A phenylalanine stands out from a helix of the target, an ARM repeat superfamily protein from Linum tenue, amid nonpolar side chains bordered by charged ones. A 92-residue minibinder lays four helices over this surface.

Target sequence: MFPLDEADCVGIASDPSKVGFLANLLFHSSIEARVNSAAMVEMVVVGTRCSDLRAAAVSGVEEILEGVVEMLRNPIPYPLTLKIGIKAMFALCLAKQT

Starting binder sequence: MSKKKRQKILLKELAKQFKEVLQNFDNYSDVFKKILNILLDLIELIIKGDDDDDDDEFRKKQKSKIKELYDYMKKNGFDLNADKYEDILKEF

Predicted starting complex, target first:
């Protein structure tokens, strides 16, 4: 997964349908898709400079939090899955404070 | 169910999962376990703070815990996009 620039992050964070798409991918049957979506959540959250937009985009879509929990609940958490989940959860906690 | 109550339930579920990881997967490095423990502390602070919307003390504790976790992850090379996190942390 290569990094997103700020315009990409803002574009995703400001569009409820794109945020919803990331949330849906967290429930995908492929663990790879879930991991990629969680990594993208982290990038979008930390890549947006506007704190109000960052907080609104992820704190207002409870499916993102539920998706991160669901990704981490599965019976075989690979070390990469757990690492990516930790980073996504940290970014969400950070966004809540801003 | 209110959004705030739903978030609290989800955070409690995540905290339970992190505790189970720490209990059942002794193969993880000490660094990784420490990161998970600090994150768990942060999640518990968020859960408590949501019961009291205007408690500046809980917000300060959460911000301090966030800085502690960031510093520890950065020190140990936890693959963070440091430039982006530093920009956000300047607002703290």
């Amino acid at each position: 997964m290569f990094p997103l620039d700020e315009a990409d992050c803002v574009g995703i964070a400001s569009d409820p349908s794109k945020v919803g798409f990331l949330a849906n991918l967290l429930f995908h049957s492929s663990i790879e898709a879930r991991v990629n979506s969680a990594a993208m959540v982290e990038m979008v959250v930390v890549g947006t400079r506007c704190s109000d937009l960052r907080a609104a985009a992820v704190s207002g879509v409870e499916e993102i939090l539920e998706g991160v929990v669901e990704m981490l609940r599965n019976p075989i958490p690979y070390p990469l899955t757990l690492k990516i989940g930790i980073k996504a959860m940290f970014a969400l906690c950070l966004a809540k404070q801003t | 169910m209110s959004k705030k109550k739903r978030q609290k339930i989800l955070l409690k579920e995540l905290a339970k999962q992190f505790k189970e990881v720490l209990q059942n997967f002794d193969n993880y490095s000490d660094v990784f376990k420490k990161i998970l423990n600090i994150l768990l502390d942060l999640i518990e602070l968020i859960i408590k703070g949501d019961d009291d919307d205007d408690d500046d003390e809980f917000r300060k504790k959460q911000k301090s815990k966030i800085k502690e976790l960031y510093d520890y992850m950065k020190k140990n090379g936890f693959d963070l996009n440091a430039d982006k996190y530093e920009d956000i942390l300047k607002e703290f």

That phenylalanine is target Phe90, and binder Ile66, Leu69, Tyr70, Met73 and Tyr85 surround it. All structures and binding effects here are predicted by computation, and none is measured. Each candidate makes replacements in the reference, the best binder so far.

## Candidate 1

Q: Binder Tyr28 touches target Pro79 and Leu82, Leu42 meets target Cys93, and Phe78 lies against target Lys83 and Lys87. What follows from changing tyrosine 28 to asparagine, leucine 42 to phenylalanine and phenylalanine 78 to glutamine?

A: Predicted binding is about the same, and the reference stays. None of the new residues keeps a steady contact, but the binder sits differently, which may compensate.

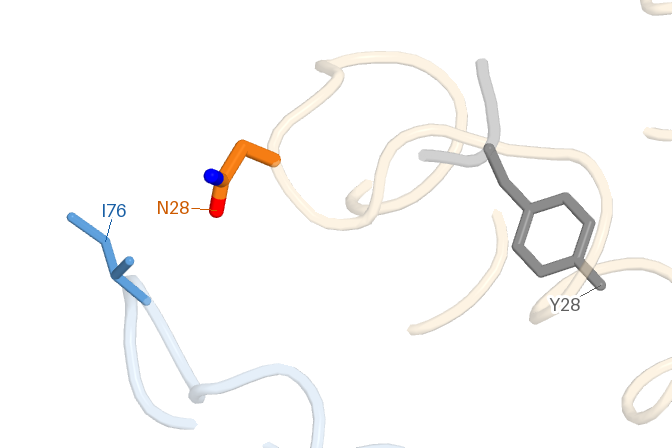
Tyrosine 28 to asparagine near target Ile76, with the old binder overlaid on the new pose, the old side chain gray, the new orange and the target's residue blue. These views use one predicted model apiece and draw its polar contacts as dashes; a bond that most other predictions lack is treated as absent in the text.

## Candidate 2

Q: Binder Phe32, in helix 2, rests on target Leu82, Lys83 and Ile86. What does phenylalanine 32 to tyrosine do?

A: It is expected to help and joins the reference. The ring keeps the same partners, so the contacts offer little explanation, though a hydroxyl may suit this border between nonpolar and charged surface.

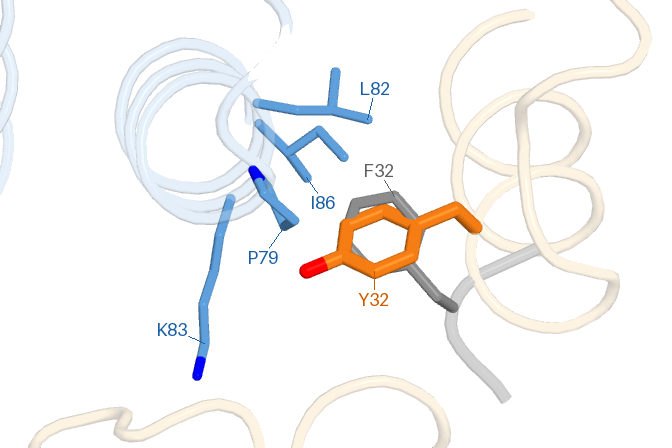
Phenylalanine 32 to tyrosine beside target Leu82, Lys83 and Ile86.

## Candidate 3

Q: Binder Gln17 touches target Arg73, Ile35 meets target Ile86, and Phe78 contacts target Lys83, Ile86 and Lys87. How about glutamine 17 to tyrosine, isoleucine 35 to threonine and phenylalanine 78 to tyrosine?

A: This candidate is predicted to bind more tightly and becomes the reference. Tyr17 hydrogen-bonds to the backbone of target Arg73, Tyr78 makes a backbone hydrogen bond with target Lys87, and Thr35 retains target Ile86. The added bonds may contribute, although no replacement is isolated.

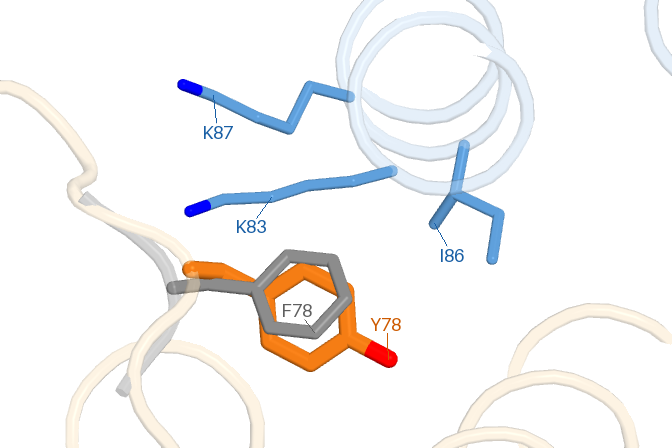
Phenylalanine 78 to tyrosine beside target Lys83, Ile86 and Lys87.

## Candidate 4

Q: Binder Leu14, in helix 1, sits among target Val69, Leu72 and Met89, and Ile88, in helix 4, among target Val46, Arg54 and Leu94. What comes of leucine 14 to glycine with isoleucine 88 to leucine?

A: The pair is expected to hurt. Leu88 keeps those partners, while Gly14 only grazes target Val69. Glycine probably leaves a gap and may loosen the helix.

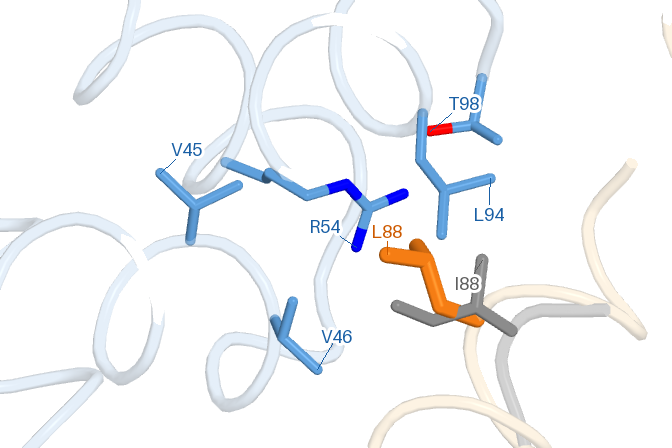
Isoleucine 88 to leucine among target Val46, Arg54 and Leu94.

## Candidate 5

Q: Binder Leu11 brushes target Leu65 and Met89, Leu39 contacts target Met89, and Leu69 leans on target Phe90. What about leucine 11 to phenylalanine, leucine 39 to phenylalanine and leucine 69 to arginine?

A: Much weaker binding is predicted. The binder cannot be placed reliably, so its contacts are unknown. Crowding by two rings, or a charge buried beside target Phe90, could be responsible.

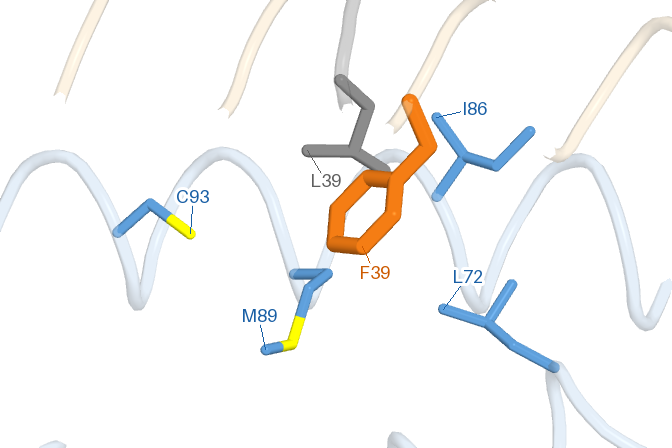
Leucine 39 to phenylalanine near target Ile86 and Met89.

## Candidate 6

Q: Binder Asp79 forms a salt bridge with target Lys83 and, like Leu80, contacts target Lys87. Binder Tyr85 hydrogen-bonds to target Glu42. How do aspartate 79 to histidine, leucine 80 to isoleucine and tyrosine 85 to phenylalanine fare?

A: They are expected to hurt greatly. His79 keeps a backbone bond but loses the salt bridge, and Ile80 leaves target Lys87. Phe85 still covers target Val46, Phe90 and Leu94 but has no hydroxyl for Glu42. The lost polar pairings plausibly matter.

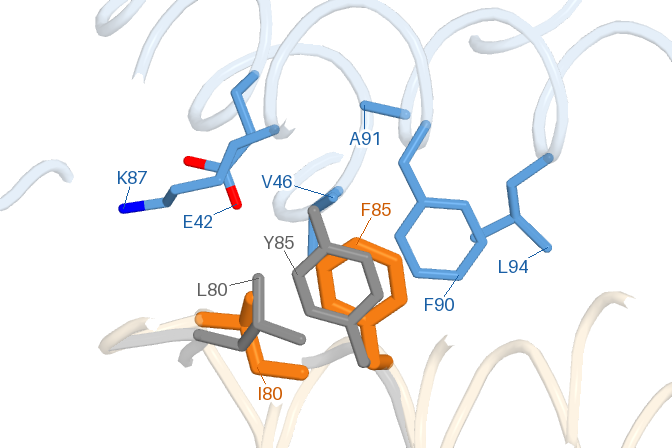
Tyrosine 85 to phenylalanine and leucine 80 to isoleucine near target Glu42, Lys87 and Phe90.

## Candidate 7

Q: Binder Ile46, in helix 2, touches target Cys93 and Lys96, while Glu91 has no lasting partner. What happens with isoleucine 46 to alanine and glutamate 91 to glutamine?

A: Tighter binding is predicted, and both enter the reference. Ala46 meets target Lys96 and Gln97, Gln91 skims target Arg49 and Arg54, and binder Leu42 gains a backbone hydrogen bond with target Gln97. The smaller alanine may make room for that glutamine.

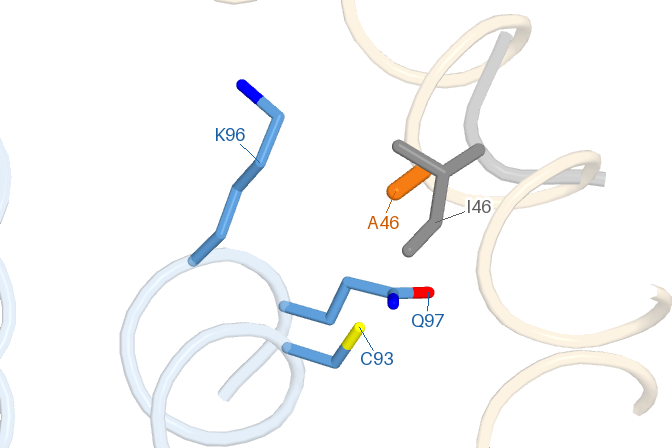
Isoleucine 46 to alanine beside target Cys93, Lys96 and Gln97.

## Candidate 8

Q: Binder Gln62 hydrogen-bonds to target Gln97, and Ile88 now also reaches target Thr98. What of glutamine 62 to phenylalanine with isoleucine 88 to leucine?

A: The candidate is predicted to bind more weakly. Phe62 touches target Gln97 without the bond, and Leu88 misses target Thr98. Either loss could count.

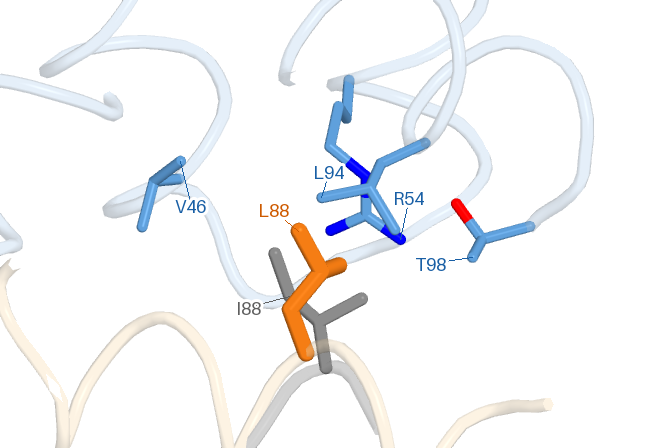
Isoleucine 88 to leucine near target Leu94 and Thr98.

## Candidate 9

Q: Binder Leu10, in helix 1, lies against target Leu65 and Glu66. How does leucine 10 to tyrosine fare?

A: It is expected to hurt. Tyr10 keeps only target Glu66, and binder Leu11 also loses target Leu65. The larger, more polar side chain probably fits this patch poorly.

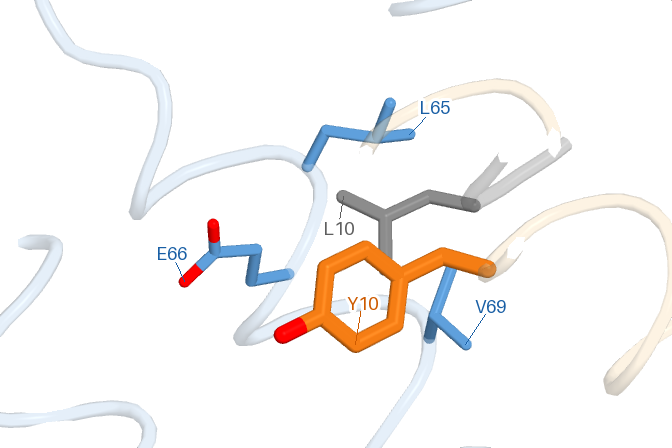
Leucine 10 to tyrosine beside target Leu65, Glu66 and Val69.

## Candidate 10

Q: Binder Arg59, in helix 3, hydrogen-bonds to the backbone of target Gln97. What does arginine 59 to lysine do?

A: Predicted binding is essentially unchanged, and the reference keeps arginine. Lys59 hardly reaches target Gln97, suggesting that this bond adds little.

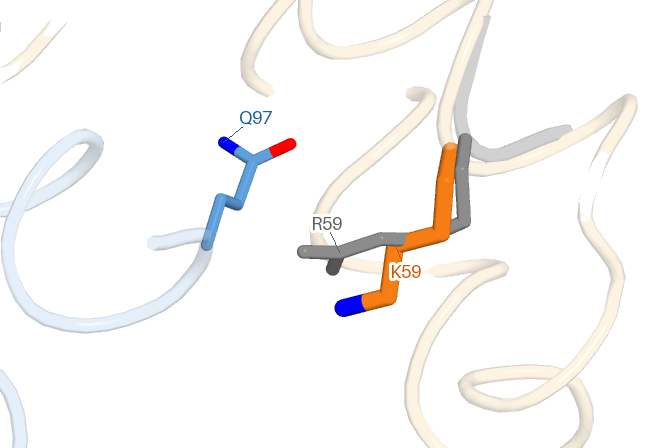
Arginine 59 to lysine near target Gln97.

## Candidate 11

Q: Binder Tyr28, in a loop, rests on target Leu82. What about tyrosine 28 to leucine?

A: Weaker binding is expected. Leu28 finds no steady partner, and binder Tyr32 loses target Ile86. The ring's reach may matter in this pose, since the earlier asparagine comes with other replacements and a different pose.

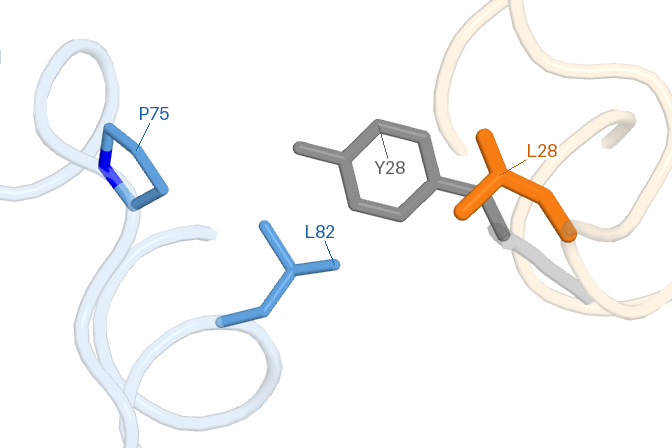
Tyrosine 28 to leucine near target Pro75 and Leu82.

## Candidate 12

Q: Binder Gln7 touches target Leu65, while Gly49 makes no lasting contact. What follows glutamine 7 to isoleucine and glycine 49 to isoleucine?

A: Together they are expected to hurt. Ile7 keeps target Leu65 and Ile49 gains nothing. The cost may be indirect, as binder Leu42 loses its hold on target Gln97.

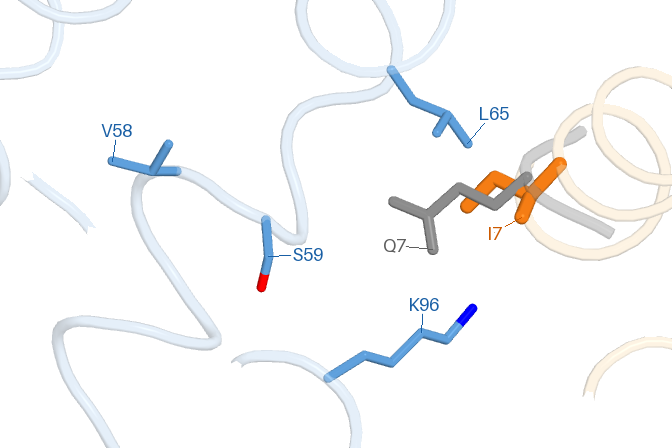
Glutamine 7 to isoleucine near target Leu65 and Lys96.

## Candidate 13

Q: Binder Ser64 lacks a steady partner, Ile66 contacts target Phe90 and Leu94, and Ile88 spans target Val46, Arg54, Leu94 and Thr98. What of serine 64 to alanine, isoleucine 66 to alanine and isoleucine 88 to leucine?

A: This binder is predicted to bind more weakly. Ala64 stays unengaged, Ala66 scarcely reaches either partner, and Leu88 loses target Thr98. Thinner nonpolar packing is a likely cause.

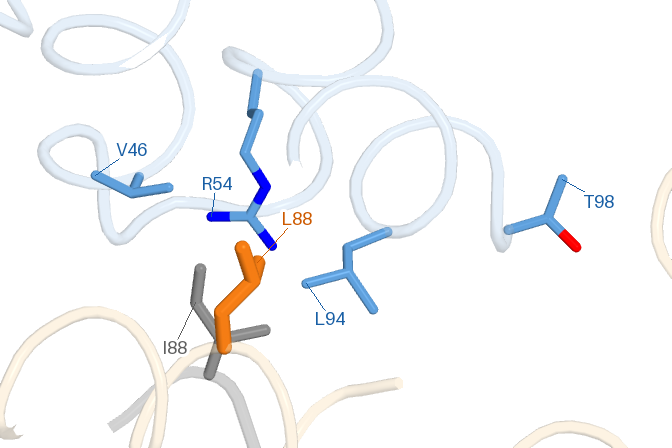
Isoleucine 88 to leucine among target Val46, Leu94 and Thr98.

## Candidate 14

Q: Binder Leu14 contacts target Val69, Leu72 and Met89, whereas binder Lys16 and Phe25 have no regular partners. How about leucine 14 to glycine, lysine 16 to serine and phenylalanine 25 to methionine?

A: Predicted binding weakens. Gly14 only brushes target Val69 and Met89, Ser16 remains free, and Met25 grazes target Leu82. The missing leucine is again a suspect.

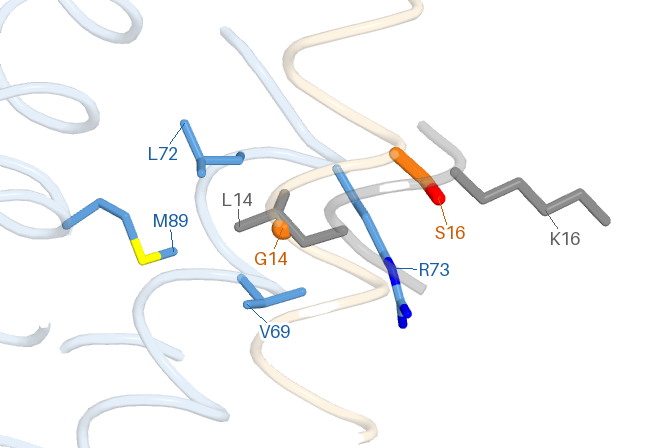
Leucine 14 to glycine and lysine 16 to serine near target Val69, Leu72 and Met89.

## Candidate 15

Q: Binder Leu14 has those same partners, Tyr32 covers target Leu82 and Ile86, and Gln62 bonds to target Gln97. What comes of leucine 14 to glycine, tyrosine 32 to glutamate and glutamine 62 to phenylalanine?

A: The set is expected to hurt severely. Gly14 just skims target Val69, Glu32 loses target Ile86, and Phe62 gives up the hydrogen bond. Losses on three helices probably accumulate.

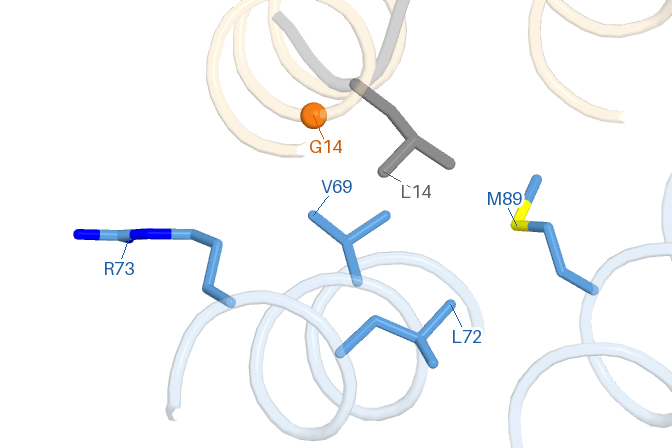
Leucine 14 to glycine facing target Val69, Leu72 and Met89.

## Candidate 16

Q: Binder Gln7 meets target Leu65, while binder Leu14 and Tyr32 cover the same nonpolar patches as before. What happens with glutamine 7 to lysine, leucine 14 to phenylalanine and tyrosine 32 to phenylalanine?

A: Far weaker binding is predicted. Lys7 and Phe32 keep their partners, but Phe14 loses target Met89. A poorly fitting ring, repulsion from target Lys96 and the reversal of candidate 2 may each contribute.

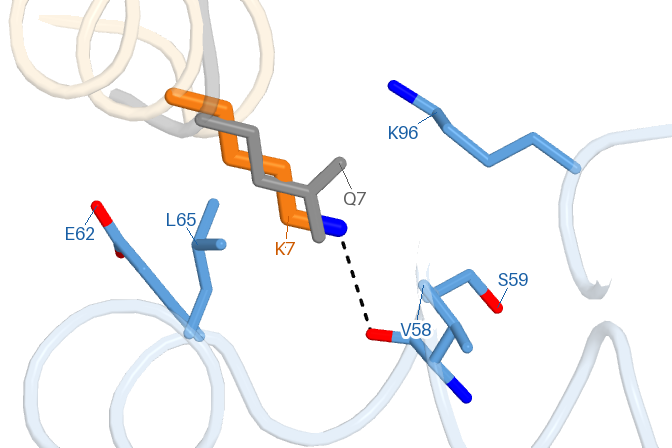
Glutamine 7 to lysine near target Glu62, Leu65 and Lys96.

## Candidate 17

Q: Binder Leu14 still touches target Val69, Leu72 and Met89, and Ile88 touches target Val46, Arg54, Leu94 and Thr98. How do leucine 14 to glycine and isoleucine 88 to leucine fare in this reference?

A: Here they are expected to hurt greatly. Gly14 loses nearly all contact, Leu88 misses target Thr98, and binder Tyr32 leaves target Leu82 and Ile86. This reference may have more to lose than the one behind candidate 4.

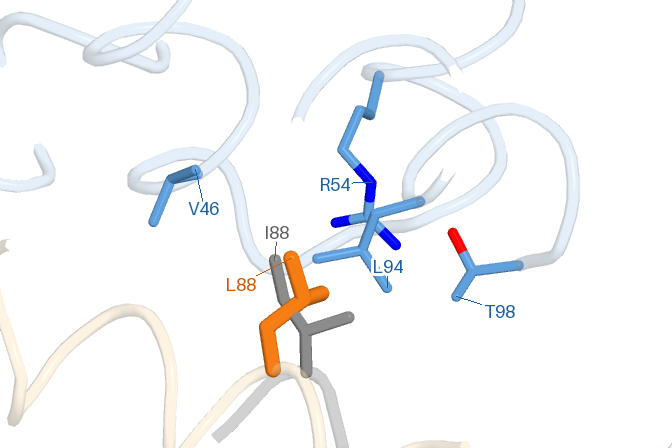
Isoleucine 88 to leucine beside target Arg54, Leu94 and Thr98.

## Candidate 18

Q: Binder Gln7 touches target Leu65, and Tyr17 lies along target Arg73. What about glutamine 7 to isoleucine with tyrosine 17 to asparagine?

A: The candidate is predicted to bind much more weakly. Both contacts persist, and Asn17 even bonds to the backbone of target Leu72. The missing ring may matter, as may the lost bond between binder Leu42 and target Gln97, but the contacts leave the size of the drop unexplained.

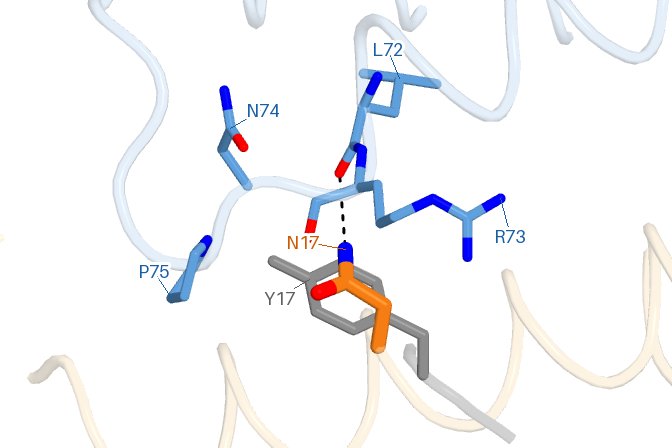
Tyrosine 17 to asparagine near target Leu72 and Arg73.

## What the target wants

The best design is candidate 7, predicted to bind far more tightly than the start. It carries the new residues Tyr17, Tyr32, Thr35, Ala46, Tyr78 and Gln91.

Final binder sequence: MSKKKRQKILLKELAKYFKEVLQNFDNYSDVYKKTLNILLDLIELAIKGDDDDDDDEFRKKQKSKIKELYDYMKKNGYDLNADKYEDILKQF

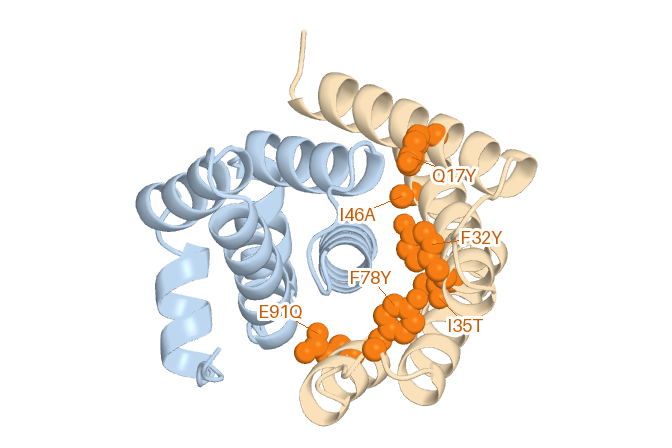
The final complex, with the target pale blue, the binder pale orange and side chains that differ from the start as orange spheres.

The predictions favor a closely fitted nonpolar core. Binder Leu10 and Leu14 cover target Leu65, Val69, Leu72 and Met89, while binder Ile66, Leu69, Tyr70, Met73, Tyr85 and Ile88 cover the patch around target Phe90 and Leu94.

Where nonpolar surface meets charge, they favor tyrosine at binder positions 17, 28, 32, 78 and 85. They also favor polar partners, with binder Asp79 facing target Lys83, the hydroxyl of binder Tyr85 facing target Glu42, and binder Gln62 bonding to target Gln97, which a small residue at binder position 46 may help accommodate.

Single replacements support binder Leu10, Tyr28 and Tyr32, and the other preferences are inferred from contacts or grouped changes. On that evidence, the predictions favor avoiding glycine or rings in place of binder Leu14, tyrosine at 10, leucine at 88, smaller or charged side chains against target Phe90, and the removal of polar partners for target Glu42 and Lys83.